# Varying a minibinder against the RNA polymerase omega subunit

The binder covers a mostly helical surface on the omega subunit of DNA-directed RNA polymerase from Akkermansia, where aliphatic side chains and a proline form a nonpolar patch with polar edges. All structures and effects described here come from computational prediction, not from measurement.

Target sequence: MKAELVEQASKIIPEPQMLINVVSRRVAQLNNGRAPLVPTTPHMGNANIALTEIIEGKLVYHTESGSLQEDNQ

Starting binder, 90 residues: SYVNFTKKQKQQLLNAYRAHMMLVPTQKGLRKFLNDFADRVEKGRLSERVLEDLVDKYAKKVPPKDLEDLYIIGDLLMLFIRKLEAENNQ

Predicted complex (target, then binder):
């Protein structure tokens, strides 16, 4: 748990600055009412959800800005 | 012992700090953790061990509901420190 989600997500977004930016932007979207794109449990916080979405390939992001769009496919 | 981060690397770490502050707008303990992290970046008193100790310190102080976010943020920052250390060893 403690390192596992971050380690897995780092394999998808290997640049740590970009990983931090994508997570922070997705957390803000979830805080503003966007629906999660992965199954959730009541104990999952938004950072956990964002990392899981990255791992499962549910987000489209731009490497330069970390701009984020949902991949609803 | 502390890592000798360049001026550019310190700025990158402070940018990471600011991004993480956006994750935890109301969680006082997590914000204090991040402020202590930023202070250590600014003073050049940061290493992997220092970050581990800082996470352990705040794990004893934050409410249980904030523990997951503390560990996630700590792990994200650790990845960043390790990448920057690897740059210095090349």
């Amino acid at each position: 748990m403690k390192a596992e989600l971050v380690e897995q997500a780092s394999k998808i977004i290997p640049e740590p600055q970009m990983l931090i930016n994508v997570v922070s932007r997705r957390v803000a979207q979830l805080n503003n009412g966007r629906a999660p794109l992965v199954p959730t449990t009541p104990h999952m916080g938004n950072a956990n959800i964002a990392l899981t979405e990255i791992i499962e390939g549910k987000l489209v992001y731009h490497t330069e800005s970390g701009s984020l769009q949902e991949d609803n496919q | 012992s502390y890592v000798n981060f360049t001026k550019k690397q310190k700025q990158q770490l402070l940018n990471a700090y600011r991004a993480h502050m956006m994750l935890v707008p109301t969680q006082k303990g997590l914000r204090k953790f991040l402020n202590d992290f930023a202070d250590r970046v600014e003073k050049g008193r940061l290493s992997e061990r220092v970050l581990e100790d800082l996470v352990d310190k705040y794990a004893k102080k934050v409410p249980p509901k904030d523990l997951e976010d503390l560990y996630i943020i700590g792990d994200l920052l650790m990845l960043f420190i390790r990448k920057l250390e690897a740059e210095n060893n090349q």

The binder's fourth helix runs across target V6, P16, L19, I20, N48 and L51, while its first helix meets target I20, V23, S24 and V27. Every edit is made to the binder. Each variant is built from and compared with the template, meaning the best design so far.

## 1. D75A and F80W

In the fourth helix, D75 touches target K2, A3 and V6 and hydrogen-bonds to the A3 backbone, while F80 rests on target P16 and Q17. The variant comes out far ahead in the prediction, and both edits enter the template.

A75 still meets target A3 and V6, W80 keeps the old ring's partners, and binder A19 and L23 gain contact with target I20. Removing a partly buried charge may outweigh the lost hydrogen bond, but either edit could be responsible.

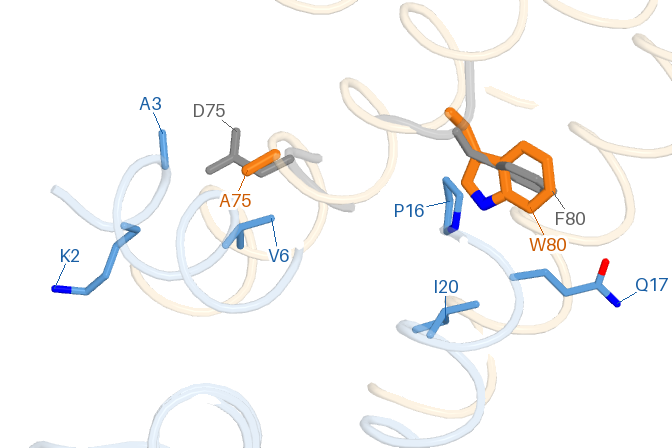
D75A and F80W near target K2, A3, V6, P16 and Q17, with old side chains gray, new ones orange and target residues blue. Each close-up shows one of several predicted models, with close polar atoms joined by dashes; the description keeps to bonds found in a majority of the models.

## 2. L23F and A75V

L23, in the first helix, lies against target I20, V23, S24 and V27, and A75 against target A3 and V6. This pair is predicted to bind far worse, and no reliable placement emerges. Both edits add bulk, so crowding at either site is plausible.

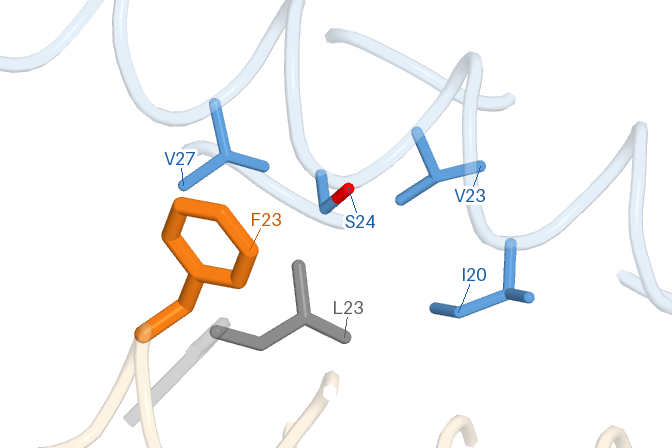
L23F overlaid on the template's pose, beside target I20, V23, S24 and V27.

## 3. E68W and L76Y

E68, in the fourth helix, forms a salt bridge with target K2 and hydrogen bonds to target N48 and the G45 backbone. L76 touches target V6 and L19. The modelled interaction gets much weaker, leaving the binder's position uncertain. Tryptophan cannot reproduce the carboxylate's bonds, and tyrosine may push a hydroxyl into a nonpolar site.

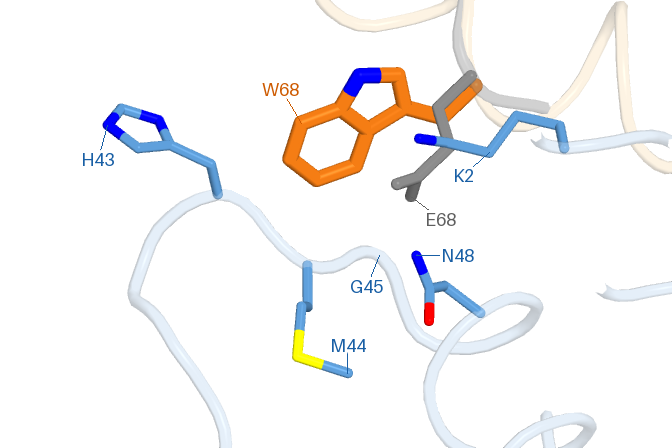
E68W superimposed on the template's pose, near target K2, G45 and N48.

## 4. Y71W and L79A

Along the same helix, Y71 leans on target K2, and L79 on target V6 and S10. The prediction puts this variant far behind.

W71 reaches target M1 as well as K2, but A79 only grazes target P16, and binder A75 loses target A3. Lost leucine packing is a likely cost, though the tryptophan may contribute.

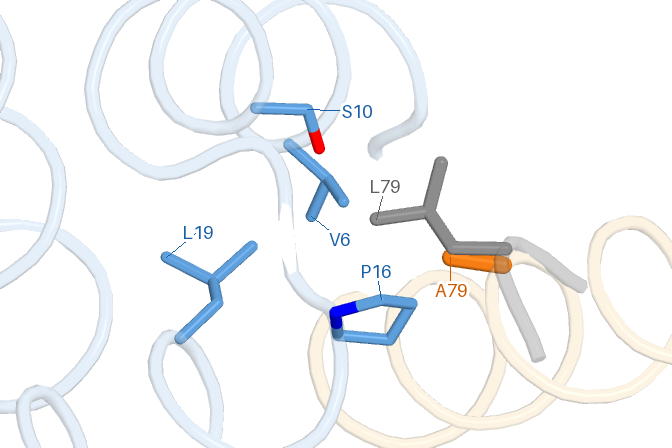
L79A with target V6, S10, P16 and L19.

## 5. Y71F and L79F

Both positions now become phenylalanine, replacing the tyrosine on target K2 and the leucine on target V6 and S10. Predicted binding is much worse.

F71 stays on target K2, while F79 leaves target V6 and meets S10, P14, P16 and L19. Touching more residues need not mean fitting better, and the flat ring may suit this site less well than leucine does.

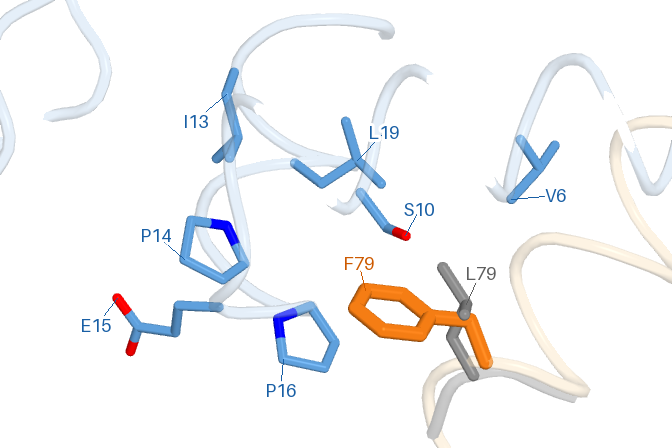
L79F among target V6, S10, P14, P16 and L19.

## 6. A19I and H20M

A19 and H20, neighbors in the first helix, both touch target I20. The modelled interaction is essentially unchanged, so the template stays.

Both replacements keep that contact. Binder L76, L79 and K83 pick up target I20, P16 and E15, respectively, while binder L23 and A75 shed contacts. These gains and losses may cancel.

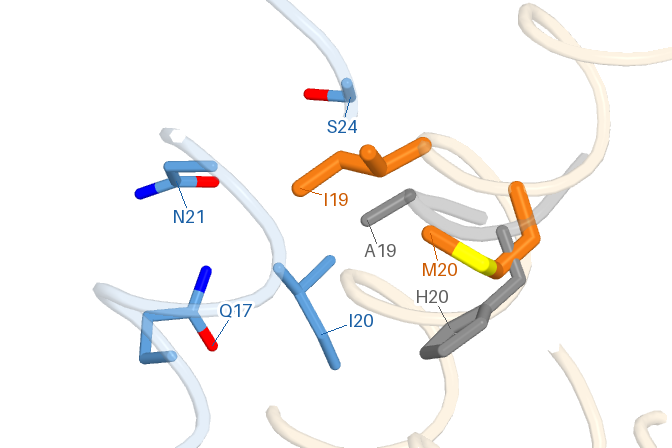
A19I and H20M beside target Q17, I20, N21 and S24.

## 7. T6S and W80L

T6 sits in a loop with no lasting target contact, and W80 covers target P16 and Q17. The variant is predicted to bind better and becomes the template, carrying both edits forward.

L80 meets target P16 and I20. Binder A16 and L76 also gain target I20, and binder I72 gains target V6, although binder A19 and L23 give up some packing. Since S6 makes no steady contact either, leucine's fit on the nonpolar patch is the likelier explanation, but it is not tested alone.

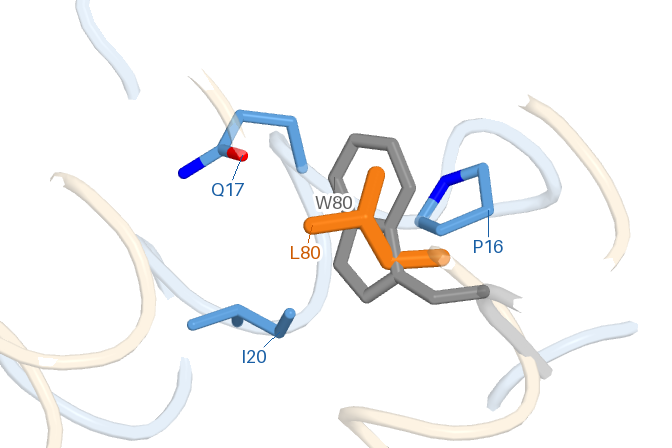
W80L with target P16, Q17 and I20.

## 8. E68Y and Y71L

In the new template, E68 touches and hydrogen-bonds to target N48, while Y71 lies on target K2. The result falls far behind in the prediction, with no dependable bound arrangement. Losing glutamate's polar contact could explain this, as could losing the ring beside the target lysine.

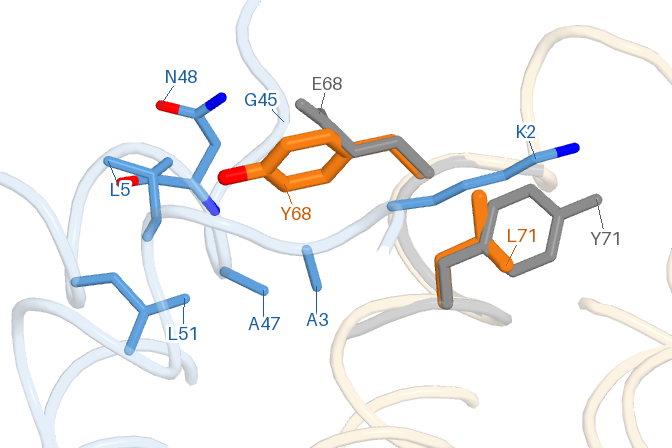
E68Y and Y71L overlaid on the template's pose, near target K2, G45, A47 and N48.

## 9. L23I and L76V

L23 now contacts target S24 and V27, and L76 sits among target V6, L19 and I20. With these edits, the modelled interaction becomes far weaker.

I23 keeps both partners, but V76 no longer reaches target L19. Valine may be too short here. Both new residues also branch at the beta carbon, which helices generally accommodate less readily than leucine.

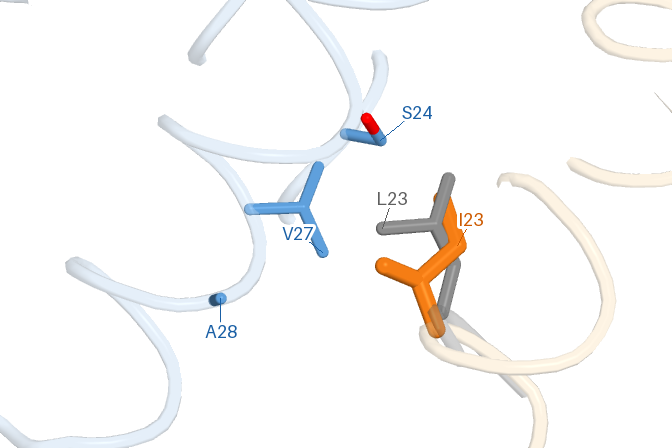
L23I next to target S24, V27 and A28.

## 10. L23V and L76I

The same replacements trade places: valine for the leucine on target S24 and V27, isoleucine for the one on target V6, L19 and I20. This variant, too, is predicted to bind much worse.

V23 loses target V27, I76 loses target L19, and binder L80 slips off target I20. Isoleucine matches leucine in size, which suggests that shape matters for reaching target L19.

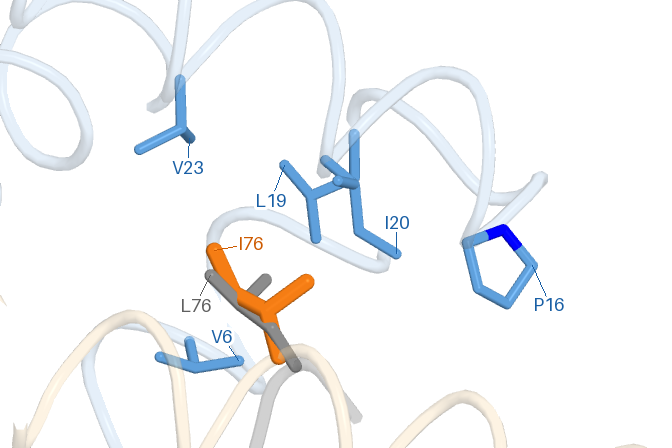
L76I amid target V6, P16, L19, I20 and V23.

## 11. A19Q and L80F

A19 only brushes target I20, N21 and S24, whereas L80 rests against target P16 and I20. The variant comes out behind in the prediction.

Q19 packs against target I20 and hydrogen-bonds to target N21. F80 trades target I20 for Q17, and binder A16 also loses target I20. The new hydrogen bond apparently does not make up for the altered packing.

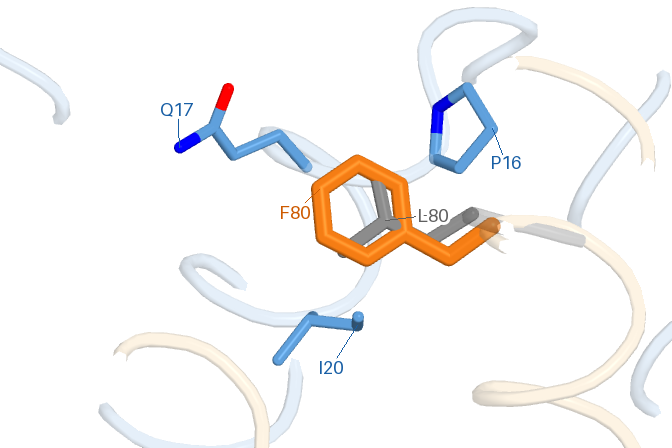
L80F beside target P16, Q17 and I20.

## 12. Q12V and L80P

Q12, in the first helix, skims target Q17, and L80 spans target P16 and I20. The modelled interaction gets weaker.

V12 remains peripheral, and P80 holds only target P16. Binder A16 and I72 lose contacts, even as binder E68 regains its bonds to target K2 and G45. Proline's short reach and tendency to disturb helices are plausible causes.

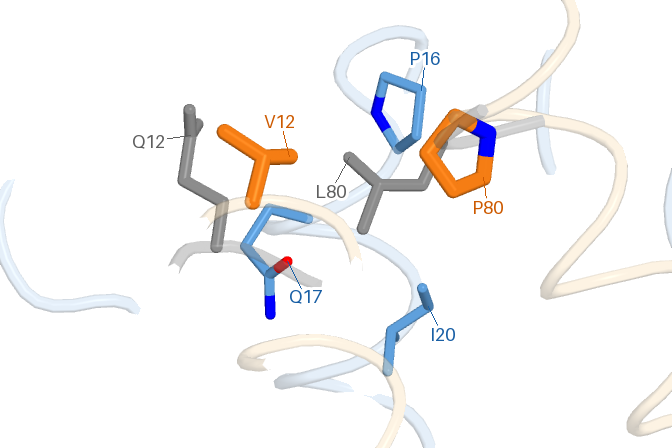
L80P and Q12V with target P16, Q17 and I20.

## 13. Y71W and L76F

Y71 adjoins target K2, while L76 contacts target V6, L19 and I20. Predicted binding is far worse, and the binder finds no well-defined position. A ring at 76 may overfill the site, although Y71W also appears in variant 4 and could share the blame.

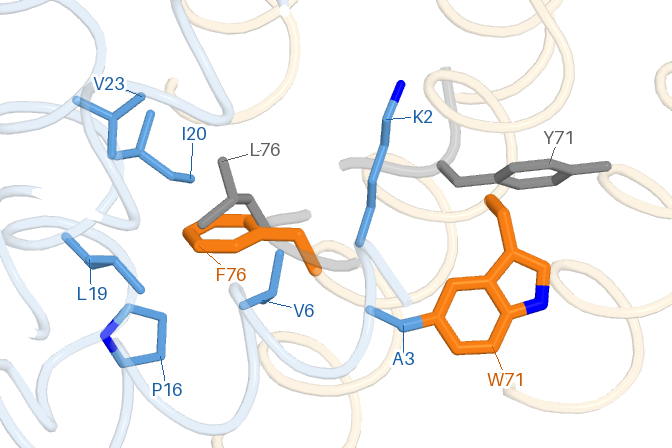
L76F and Y71W near target K2, V6, L19 and I20.

## 14. Q12R and A75G

Q12 is just within reach of target Q17, and A75 touches target V6. The prediction comes out about level, and neither edit is kept.

R12 packs against target Q17 and hydrogen-bonds to it, while G75 scarcely meets target M1 and V6. A gain at one site may offset a loss at the other, or both may matter little.

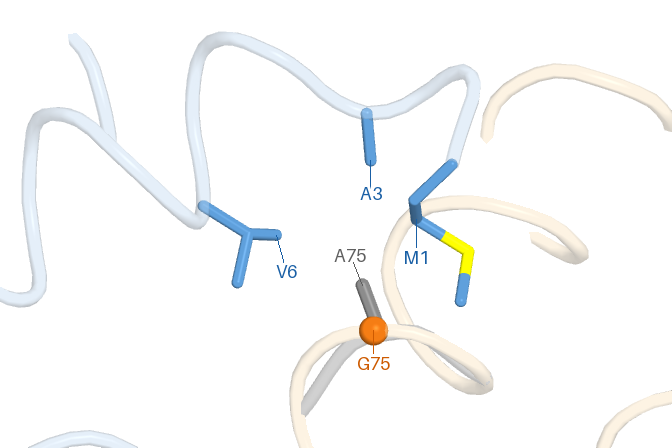
A75G with target M1, A3 and V6.

## 15. E68L and L76I

E68 supplies a hydrogen bond to target N48, and L76 nestles against target V6, L19 and I20. The modelled interaction weakens greatly, without a trustworthy structure to inspect. A leucine side chain cannot make that bond, and isoleucine may again miss target L19, as in variant 10.

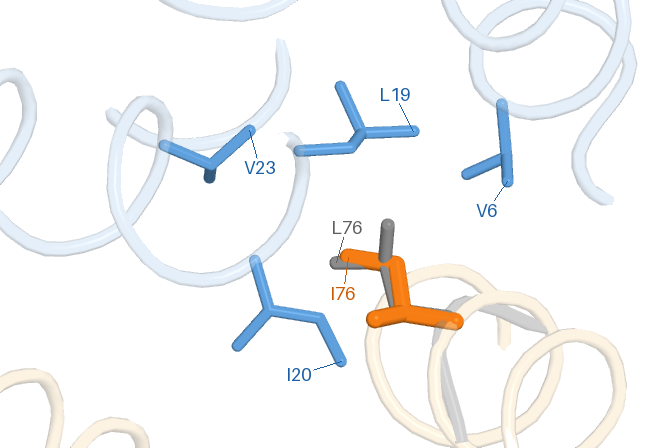
L76I placed on the template's pose, among target V6, L19, I20 and V23.

## 16. E68Y and K83I

Toward opposite ends of the fourth helix, E68 bonds to target N48, while K83 touches target P16 and forms a salt bridge with target E15. The variant lands far behind in the prediction, and its placement is unresolved. Both charges are gone, which probably costs polar contacts that help orient the helix.

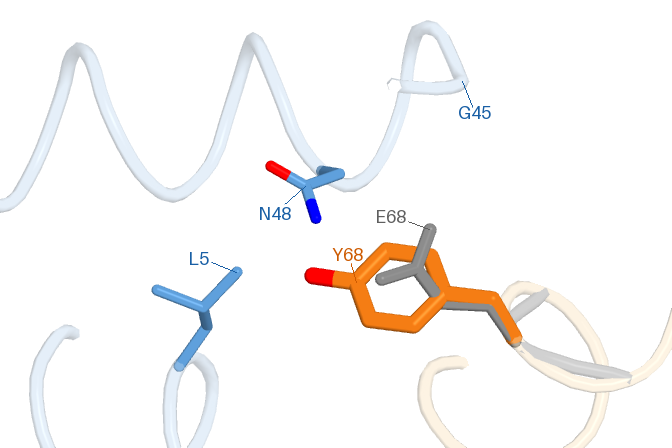
E68Y overlaid on the template's pose, near target L5, G45 and N48.

## 17. L80F and R82K

L80 lies on target P16 and I20, while nearby R82 has no consistent target partner. This combination is predicted to bind far worse.

F80 touches target P16, Q17 and I20, and K82 stays uninvolved. Binder A16 loses target I20, as in variant 11, so the ring may shift neighboring packing. Other contacts come and go, and they do not explain the size of the drop.

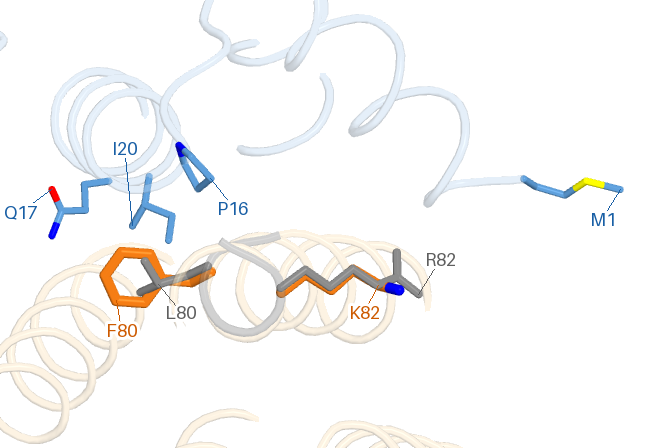
L80F and R82K with target M1, P16, Q17 and I20.

## The best design and what the target wants

Variant 7 is the best overall. It differs from the start by T6S, D75A and F80L and is predicted to bind far better, with a confidently modelled interface.

Final sequence: SYVNFSKKQKQQLLNAYRAHMMLVPTQKGLRKFLNDFADRVEKGRLSERVLEDLVDKYAKKVPPKDLEDLYIIGALLMLLIRKLEAENNQ

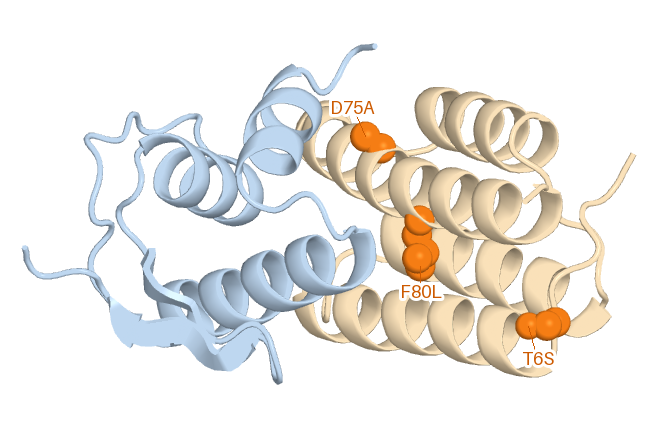
The final complex, with the target pale blue, the binder pale orange and side chains that differ from the start as orange spheres.

The predictions favor an aliphatic face on the binder's fourth helix. I72 covers target V6, A47 and L51, and leucines at 76, 79 and 80 together cover target V6, P16, L19 and I20. Position 75 appears to suit a small, uncharged residue. From the first helix, A16 and H20 meet target I20, and L23 meets target S24 and V27.

Around this core, the favored design keeps glutamate at 68 for target N48, tyrosine at 71 against target K2, and lysine at 83 for target E15.

Because edits come in pairs, lessons about single positions remain inferences. Even so, the predictions argue against aromatic or beta-branched replacements at binder positions 23 and 76, alanine or phenylalanine at 79, phenylalanine or proline at 80, and hydrophobic replacements at 68. They favor leucine's shape over added bulk in the center, with polar partners retained at both ends.